# Side-chain replacements in a minibinder against a streptococcal competence protein

The target is a competence protein from Streptococcaceae.

Target sequence: MLHDEKQDLHFWFQDIDELGKQYRQRGLYLFAGPVGSGKTTLMHELAKSLFKGQQVMSIEDPVEIKQDDMLQLQLNEAIGLTYENLIKLSLRHRPDLLIIGEIRDSETARAVIRASLTGATVFSTIHAKSIRGVYERLLELGVSEEELAVVLQGVCYQRLIGGGGIVDFASKDYQDHQPTSWNEQIDQLLKDGHITSLQAETEKIIYS

Starting binder sequence: DDDDDDEKADEVLKKLSKEDFETLEKMYKFFLKRNGELYGFFTISIKAYVKFLIRFLNSDFVEALIKLMQ

The predicted pose of the binder on its target:
Amino acid sequence: MLHDEKQDLHFWFQDIDELGKQYRQRGLYLFAGPVGSGKTTLMHELAKSLFKGQQVMSIEDPVEIKQDDMLQLQLNEAIGLTYENLIKLSLRHRPDLLIIGEIRDSETARAVIRASLTGATVFSTIHAKSIRGVYERLLELGVSEEELAVVLQGVCYQRLIGGGGIVDFASKDYQDHQPTSWNEQIDQLLKDGHITSLQAETEKIIYS
Amino acid sequence: DDDDDDEKADEVLKKLSKEDFETLEKMYKFFLKRNGELYGFFTISIKAYVKFLIRFLNSDFVEALIKLMQ
């Protein structure tokens, strides 16, 4: 019963329809944040909004929430149903959107890049502490800057703060991304009394 | 060959539970909708779709794939 309940994610400053305007180009879009940030929920909500009535497939490990409006594939590595194999199968079905649950290793990162090169739009998640952190993590996983320049169309970074979501987005210059919008949102939460001064200090993003 | 794939497809279809067959139908309709749009009036049978899956995945894993779809 609890597993079947739909969660509504509250965002402090973002309108899903306005955020969706950032997702107009074909290519790879990443949803980043720590565990429990709501990044997967946002990814699915955007997928529903942007690709309504279109062909959506997902590859997940495991499928946690059934989605009647897409075809959800579950991993089973013990029998060869890996991200790589399921991505290849999914592309033969010619989806308008392919959702890949998480990039956790180099093999998955490679498969995601190759999928993005075929012309389908790809959504995936990745753990990171900032938008710059996403870019650095992809390089550590063996993806080249040249490959990212071709396929990566956006990075959305998210945390759950004070009971609601805070979101930042970049469509270019990921390694030099400035957290101005993020820190302004944190300041606004403080001014509105939704978080303490200590929480604001903790949640601000500051590069040295 | 093609006759061998026919027998393998029949075996897969015979083994499916009602629930697994409903899952296969979802996969098939998804595939047809996209490929039908590209070819207009052209369609393939569900058995032909199973033969596609057998050729793509090596035959031993098709039933397992179907059980893992949602």
């Amino acid at each position: 019963m609890l597993h079947d309940e739909k969660q509504d994610l509250h965002f402090w400053f973002q309108d899903i329809d306005e955020l969706g305007k950032q997702y107009r180009q074909r290519g790879l879009y990443l949803f980043a944040g720590p565990v429990g940030s709501g990044k997967t929920t946002l990814m699915h909500e955007l997928a529903k909004s942007l690709f309504k009535g279109q062909q959506v497939m997902s590859i997940e490990d495991p499928v946690e929430i059934k989605q009647d409006d897409m075809l959800q594939l579950q991993l089973n590595e013990a029998i060869g149903l890996t991200y790589e194999n399921l991505i290849k199968l999914s592309l033969r079905h010619r989806p308008d959107l392919l959702i890949i649950g998480e990039i956790r290793d180099s093999e998955t990162a490679r498969a995601v890049i190759r999928a993005s090169l075929t012309g389908a739009t790809v959504f995936s998640t990745i753990h990171a502490k900032s938008i710059r952190g996403v870019y650095e993590r992809l390089l550590e996983l063996g993806v080249s800057e040249e490959e990212l320049a071709v396929v990566l169309q956006g990075v959305c970074y998210q945390r759950l703060i004070g009971g609601g979501g805070i979101v930042d987005f970049a469509s270019k210059d990921y390694q030099d991304h400035q957290p101005t919008s993020w820190n302004e949102q944190i300041d606004q939460l403080l001014k509105d009394g939704h978080i303490t001064s200590l929480q604001a200090e903790t949640e601000k993003i500051i590069y040295s | 060959d093609d006759d061998d794939d026919d027998e393998k497809a029949d075996e897969v279809l015979k083994k499916l539970s009602k629930e697994d067959f409903e899952t296969l139908e979802k996969m098939y309709k998804f595939f047809l909708k996209r490929n039908g749009e590209l070819y207009g009036f052209f369609t393939i049978s569900i058995k032909a779709y199973v033969k596609f899956l057998i050729r793509f995945l090596n035959s031993d894993f098709v039933e397992a794939l179907i059980k893992l779809m949602q």

All structures and binding outcomes here are computed predictions, with no experimental measurement behind them.

## 1. Phe31 to Tyr

The predicted binding call for binder Phe31 to Tyr is a gain over the starting design. Both rings rest against target His93 from the binder's second helix. Tyrosine adds a hydroxyl that may suit the polar surroundings, but it forms no new hydrogen bond to the target, so the contacts leave the gain unexplained. This variant becomes the reference, the best design so far and the basis for the next replacement.

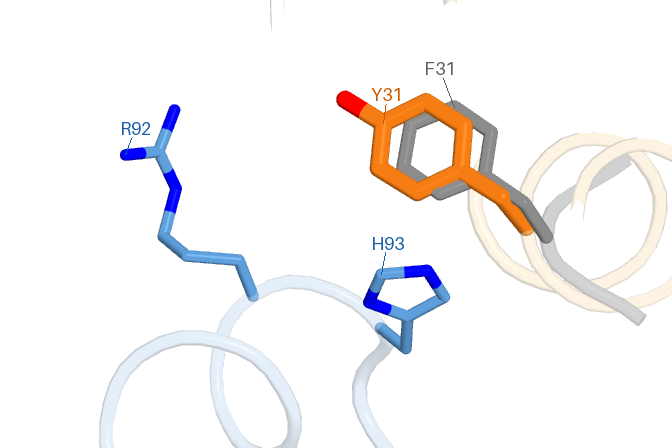
Binder Phe31 to Tyr beside target Arg92 and His93, with the old side chain gray, the new one orange and target residues blue. These views use one predicted model apiece and draw its polar contacts as dashes; the text follows the consensus of the predictions, so the two can differ.

## 2. Tyr49 to Thr and Leu53 to Phe

For Tyr49 to Thr with Leu53 to Phe, both in the binder's third helix, the predicted verdict is a large loss. In the reference, Tyr49 lies against target His93 and hydrogen-bonds to it, while Leu53 only grazes target Leu89. The variant cannot be placed reliably on the target. Threonine is probably too short to reach the histidine, and phenylalanine may crowd its neighbors, but the two effects are not separated.

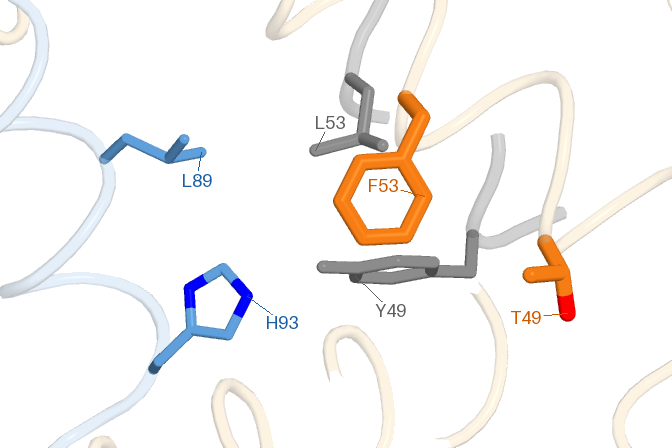
Binder Tyr49 to Thr and Leu53 to Phe, laid onto the reference pose, with target Leu89 and His93.

## 3. Phe30 to Leu and Phe52 to Glu

After binder Phe30 to Leu and Phe52 to Glu, predicted binding is worse than that of the reference. Phe30, in the second helix, nestles among target Gln55, Val56, Met57, Leu71, His93 and Pro95. Phe52, in the third, covers target Leu89 and Arg92. No dependable bound arrangement emerges for the variant. Leucine may underfill the broad site, or glutamate may sit poorly beside a nonpolar target residue.

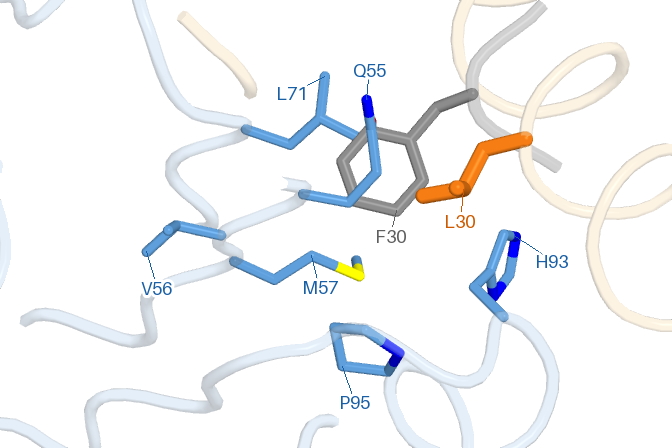
Binder Phe30 to Leu among target Gln55, Val56, Met57, Leu71, His93 and Pro95.

## 4. Tyr31 to Phe and Asn35 to Val

With binder Tyr31 to Phe and Asn35 to Val, engagement with the target is expected to fade sharply. In the reference, Tyr31 meets target His93, and Asn35, also in the second helix, lightly brushes target Arg92 and Arg94. The variant's placement is uncertain. Restoring Phe31 merely undoes the earlier gain, so the greater size of this loss suggests a cost from valine, which is nonpolar and branched close to the backbone.

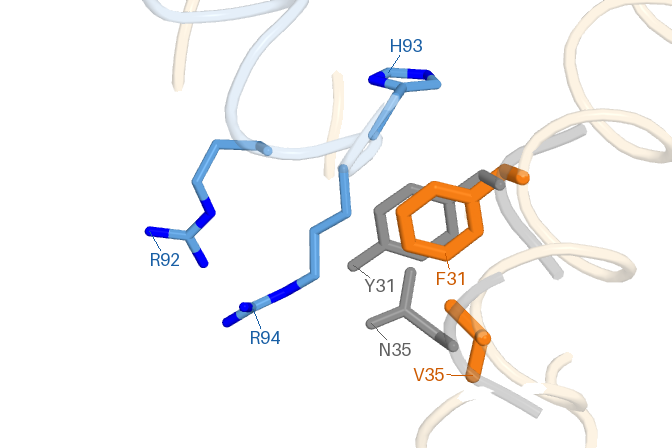
Binder Tyr31 to Phe and Asn35 to Val near target Arg92, His93 and Arg94.

## 5. Leu65 to Glu

Modelled binding under binder Leu65 to Glu is severely impaired. Leu65, in the fourth helix, makes a hydrophobic contact with target Leu81, whereas the glutamate variant yields no trustworthy complex. This single replacement probably fails because a carboxylate must shed water to occupy a nonpolar patch that offers little in return.

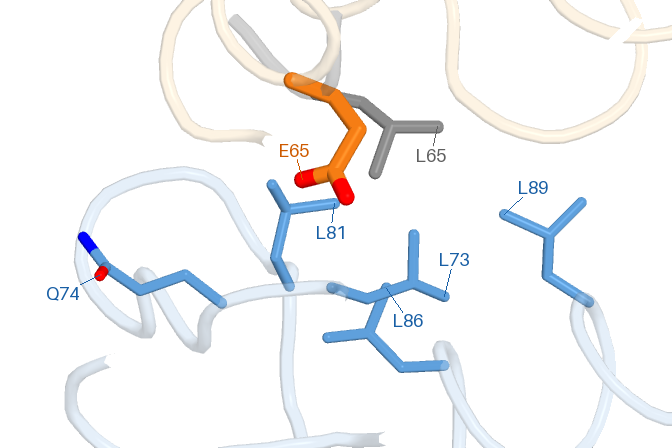
Binder Leu65 to Glu with target Leu73, Gln74, Leu81, Leu86 and Leu89.

## 6. Tyr31 to Asp and Phe52 to Tyr

The binder carrying Tyr31 to Asp and Phe52 to Tyr is predicted to lose much of its affinity. The original rings contact target His93 and the target Leu89–Arg92 pair, respectively, and the new contacts cannot be assigned with confidence. Aspartate exchanges an aromatic surface for a short charged group, while the new tyrosine adds a hydroxyl that may be hard to accommodate. Either could contribute.

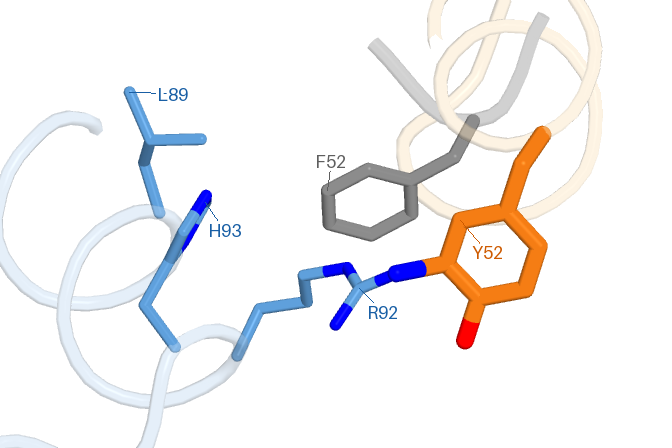
Binder Phe52 to Tyr beside target Leu89, Arg92 and His93.

## 7. Tyr49 to His

The computed binding call for binder Tyr49 to His is a large loss. Tyrosine provides both packing and a hydrogen bond at target His93, and the variant has no well-defined position on the target. Histidine is also aromatic and can hydrogen-bond, but it is shorter. Together with variant 2, this suggests that the reach of the tyrosine ring and hydroxyl matters.

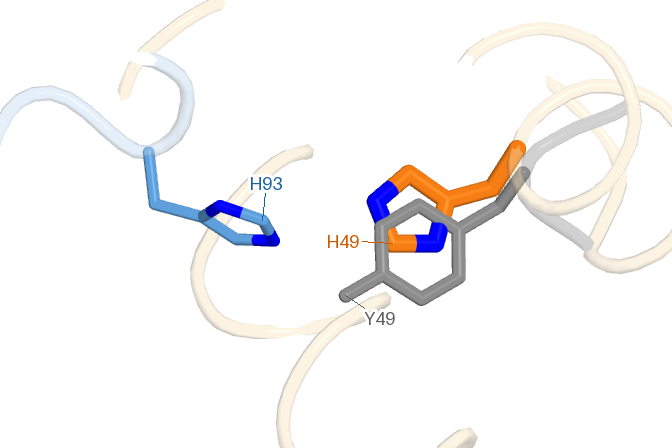
Binder Tyr49 to His next to target His93.

## 8. Arg34 to Lys and Leu68 to Asn

For binder Arg34 to Lys with Leu68 to Asn, the predicted verdict is a gain. In the second helix, Lys34 retains arginine's salt bridge to target Asp96 and its packing against target Arg94. It adds contact with target Gln55 but lacks the hydrogen bond to the Arg94 backbone.

In the fourth helix, Leu68 touches target Gln74 and Asn76, whereas Asn68 touches target Gln74 and Leu81 and forms a backbone-to-backbone hydrogen bond with Gln74. A smaller polar residue may fit this strand edge better, although neither replacement is tested alone. Both enter the reference.

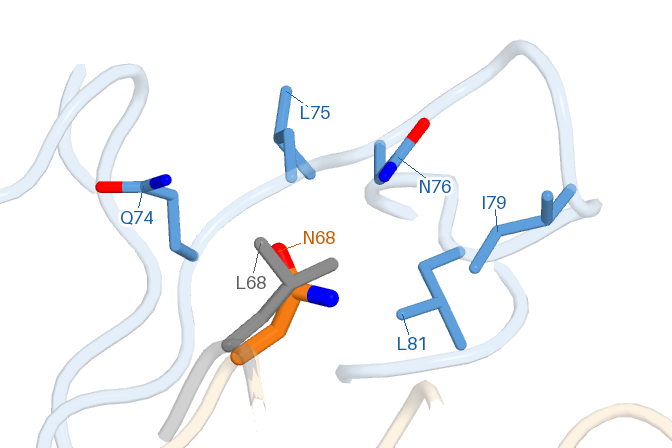
Binder Leu68 to Asn with target Gln74, Leu75, Asn76, Ile79 and Leu81.

## 9. Met69 to Leu and Gln70 to Asn

After Met69 to Leu and Gln70 to Asn in the binder's tail, predicted binding is on par with that of the reference. Leu69 preserves methionine's hydrophobic contacts with target Leu71 and Leu73. Asn70 shifts from target Val63 to target Lys66 and Gln72, keeping the backbone pairing with Gln72 and adding a hydrogen bond to it. These conservative replacements appear to do equivalent work, and neither is carried forward.

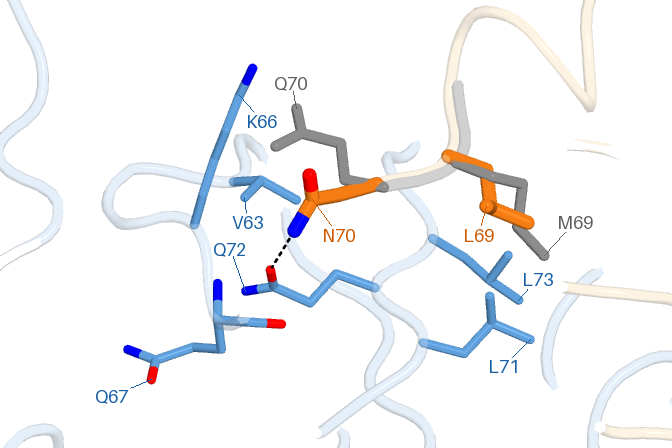
Binder Met69 to Leu and Gln70 to Asn with target Val63, Lys66, Leu71, Gln72 and Leu73.

## 10. Phe41 to Gly and Phe56 to Asp

With binder Phe41 to Gly and Phe56 to Asp, engagement is expected to weaken. Loop position 41 has no persistent target contact with either residue. In the third helix, Asp56 trades phenylalanine's packing against target Lys88 and Leu89 for a salt bridge to target Arg92. Binder Phe52 also leaves target Leu89, and binder Lys26 and Asn35 lose hydrogen bonds to the target backbone. The salt bridge may not repay the lost packing, though glycine could also loosen the binder's fold.

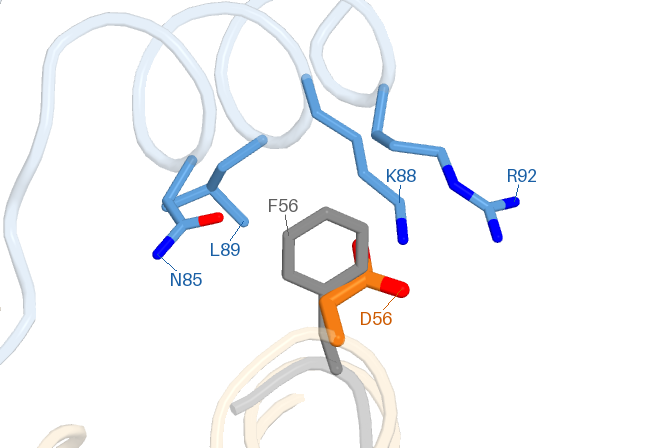
Binder Phe56 to Asp near target Asn85, Lys88, Leu89 and Arg92.

## 11. Lys26 to Arg and Phe61 to Gln

Modelled binding under binder Lys26 to Arg and Phe61 to Gln is greatly improved. In the second helix, Arg26 repeats lysine's hydrogen bond to the backbone of target Met70 and its contact with target Leu71. In the fourth, Phe61 simply leans on target Ile79, while Gln61 hydrogen-bonds to that residue's backbone and contacts target Leu81.

Elsewhere, binder Leu53 gains target Leu89, binder Leu65 exchanges target Leu89 for Leu73, and binder Asn68 loses its contacts with target Gln74. An amide that satisfies the target loop's backbone is a plausible source of the gain, but arginine may share the credit. Both replacements join the reference.

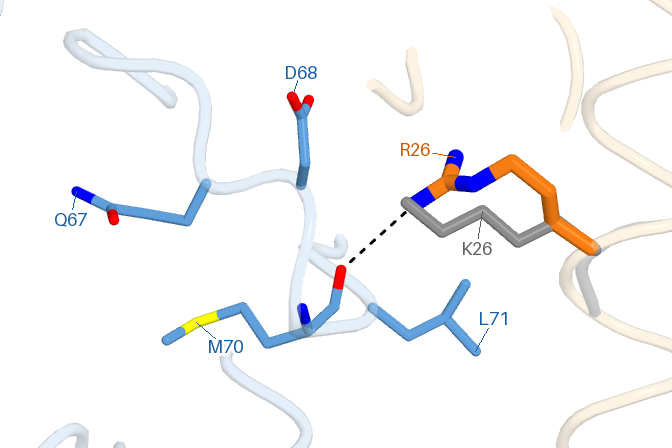
Binder Lys26 to Arg beside target Gln67, Asp68, Met70 and Leu71.

## 12. Leu57 to Val and Gln70 to Arg

The binder carrying Leu57 to Val and Gln70 to Arg loses predicted affinity. Leu57 reaches target Leu81 from the third helix, but the shorter valine makes no lasting contact. Arg70 keeps target Val63, leaves target Lys66 and pairs its backbone with target Gln72. Other contacts form, but binder Phe30, Leu53 and Gln61 lose packing against target Pro95, Leu89 and Leu81, respectively. Poorer hydrophobic fit may explain the loss, as may a positive charge near target Lys66.

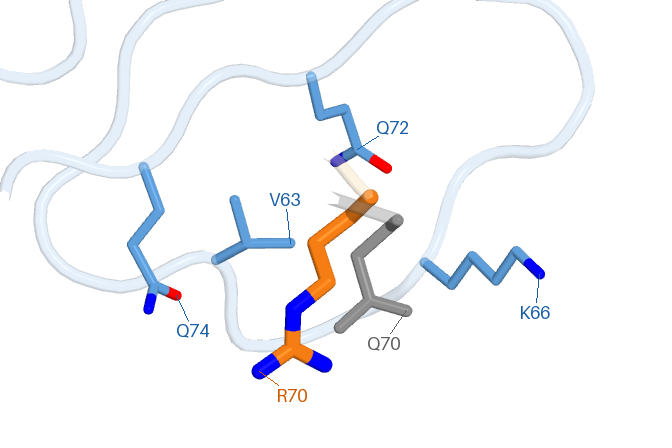
Binder Gln70 to Arg with target Val63, Lys66, Gln72 and Gln74.

## 13. Tyr31 to Glu and Gln70 to Trp

The predicted binding call for binder Tyr31 to Glu with Gln70 to Trp is a large loss. Where tyrosine rests on target His93, glutamate only skims it and target Arg92. Trp70 keeps target Lys66 and exchanges target Val63 for packing and backbone pairing with Gln72. Binder Lys33 also loses target Gln55. Removal of the ring at position 31 is a likely cause, consistent with variant 6, although neither variant isolates it.

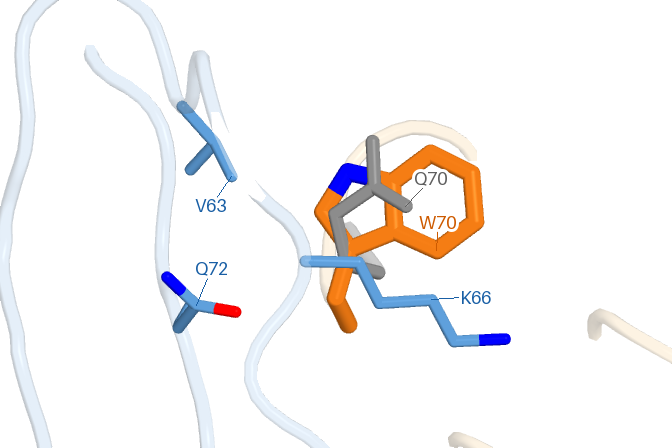
Binder Gln70 to Trp with target Val63, Lys66 and Gln72.

## 14. Glu7 to Ala and Phe52 to Val

For binder Glu7 to Ala with Phe52 to Val, the computed verdict is neutral. Position 7, in the first helix, has no stable target contact before or after. Val52 gives up the ring's packing against target Leu89 and Arg92, scarcely reaching the latter, while binder Tyr31 gains contact with that arginine and may compensate. The ring at position 52 thus seems dispensable here, which cautions against blaming variants 3 and 6 on that position. The reference is unchanged.

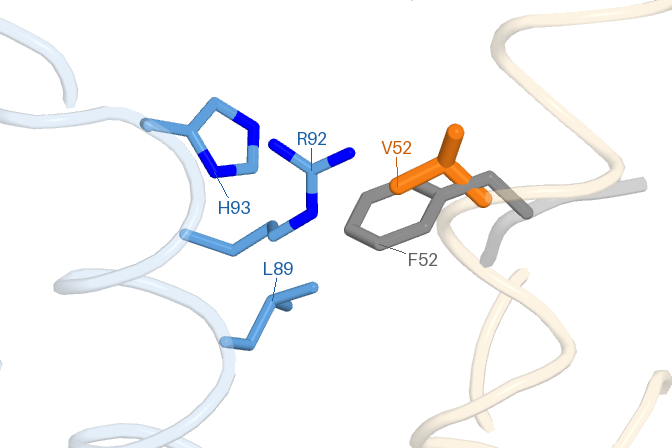
Binder Phe52 to Val beside target Leu89, Arg92 and His93.

## 15. Asp60 to Pro

After binder Asp60 to Pro, predicted binding is about equal to that of the reference. Both residues make only glancing contact with target Ile79. Proline often disrupts helices, but it is probably tolerated here because it sits near the start of the fourth helix. The replacement is not retained.

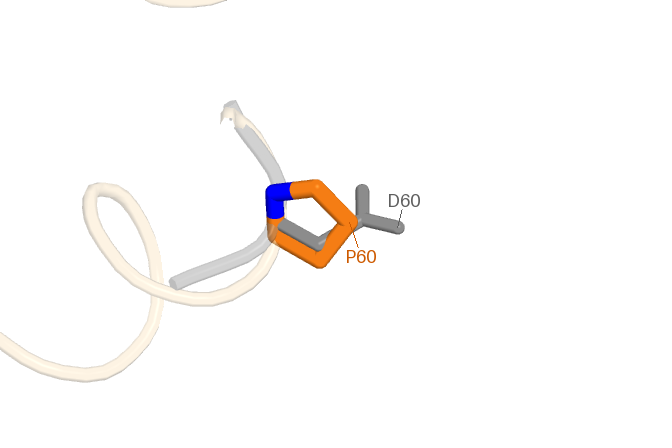
Binder Asp60 to Pro, with no target residue close enough to be drawn.

## What the predictions favor

The best design overall is variant 11, with a confidently modelled interface and far better predicted binding than the start. It carries Lys26 to Arg, Phe31 to Tyr, Arg34 to Lys, Phe61 to Gln and Leu68 to Asn.

Final binder sequence: DDDDDDEKADEVLKKLSKEDFETLERMYKFYLKKNGELYGFFTISIKAYVKFLIRFLNSDQVEALIKNMQ

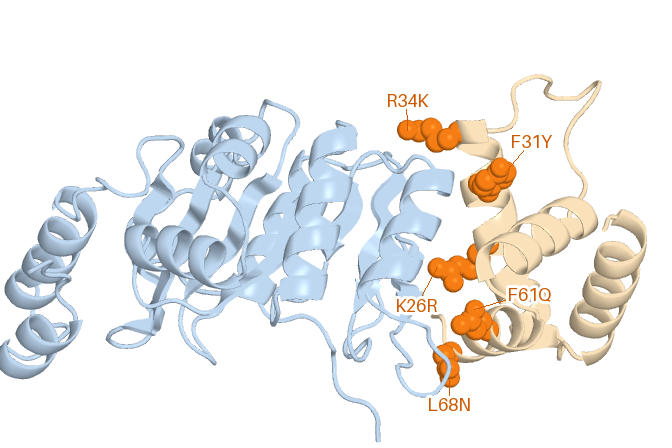
The final complex, with the target pale blue, the binder pale orange and side chains that differ from the start as orange spheres.

The predictions favor aromatic side chains around target His93. Single replacements support tyrosine at binder positions 31 and 49, and broad contacts support Phe30. Target Leu71, Leu73, Leu81 and Leu89 call for nonpolar partners: most clearly binder Leu65, probably Phe56 and Leu57, and methionine or leucine at position 69.

Around this core, paired replacements favor polar binder residues: Arg26, Asn35 and Gln61 bonding to the target backbone, Lys34 opposite target Asp96, and Asn68. Binder positions 7, 52 and 60 tolerate some change. The predictions disfavor shortening Tyr49 or placing an acid at position 65 and, less certainly, acids at positions 31 and 56 or valine at position 35.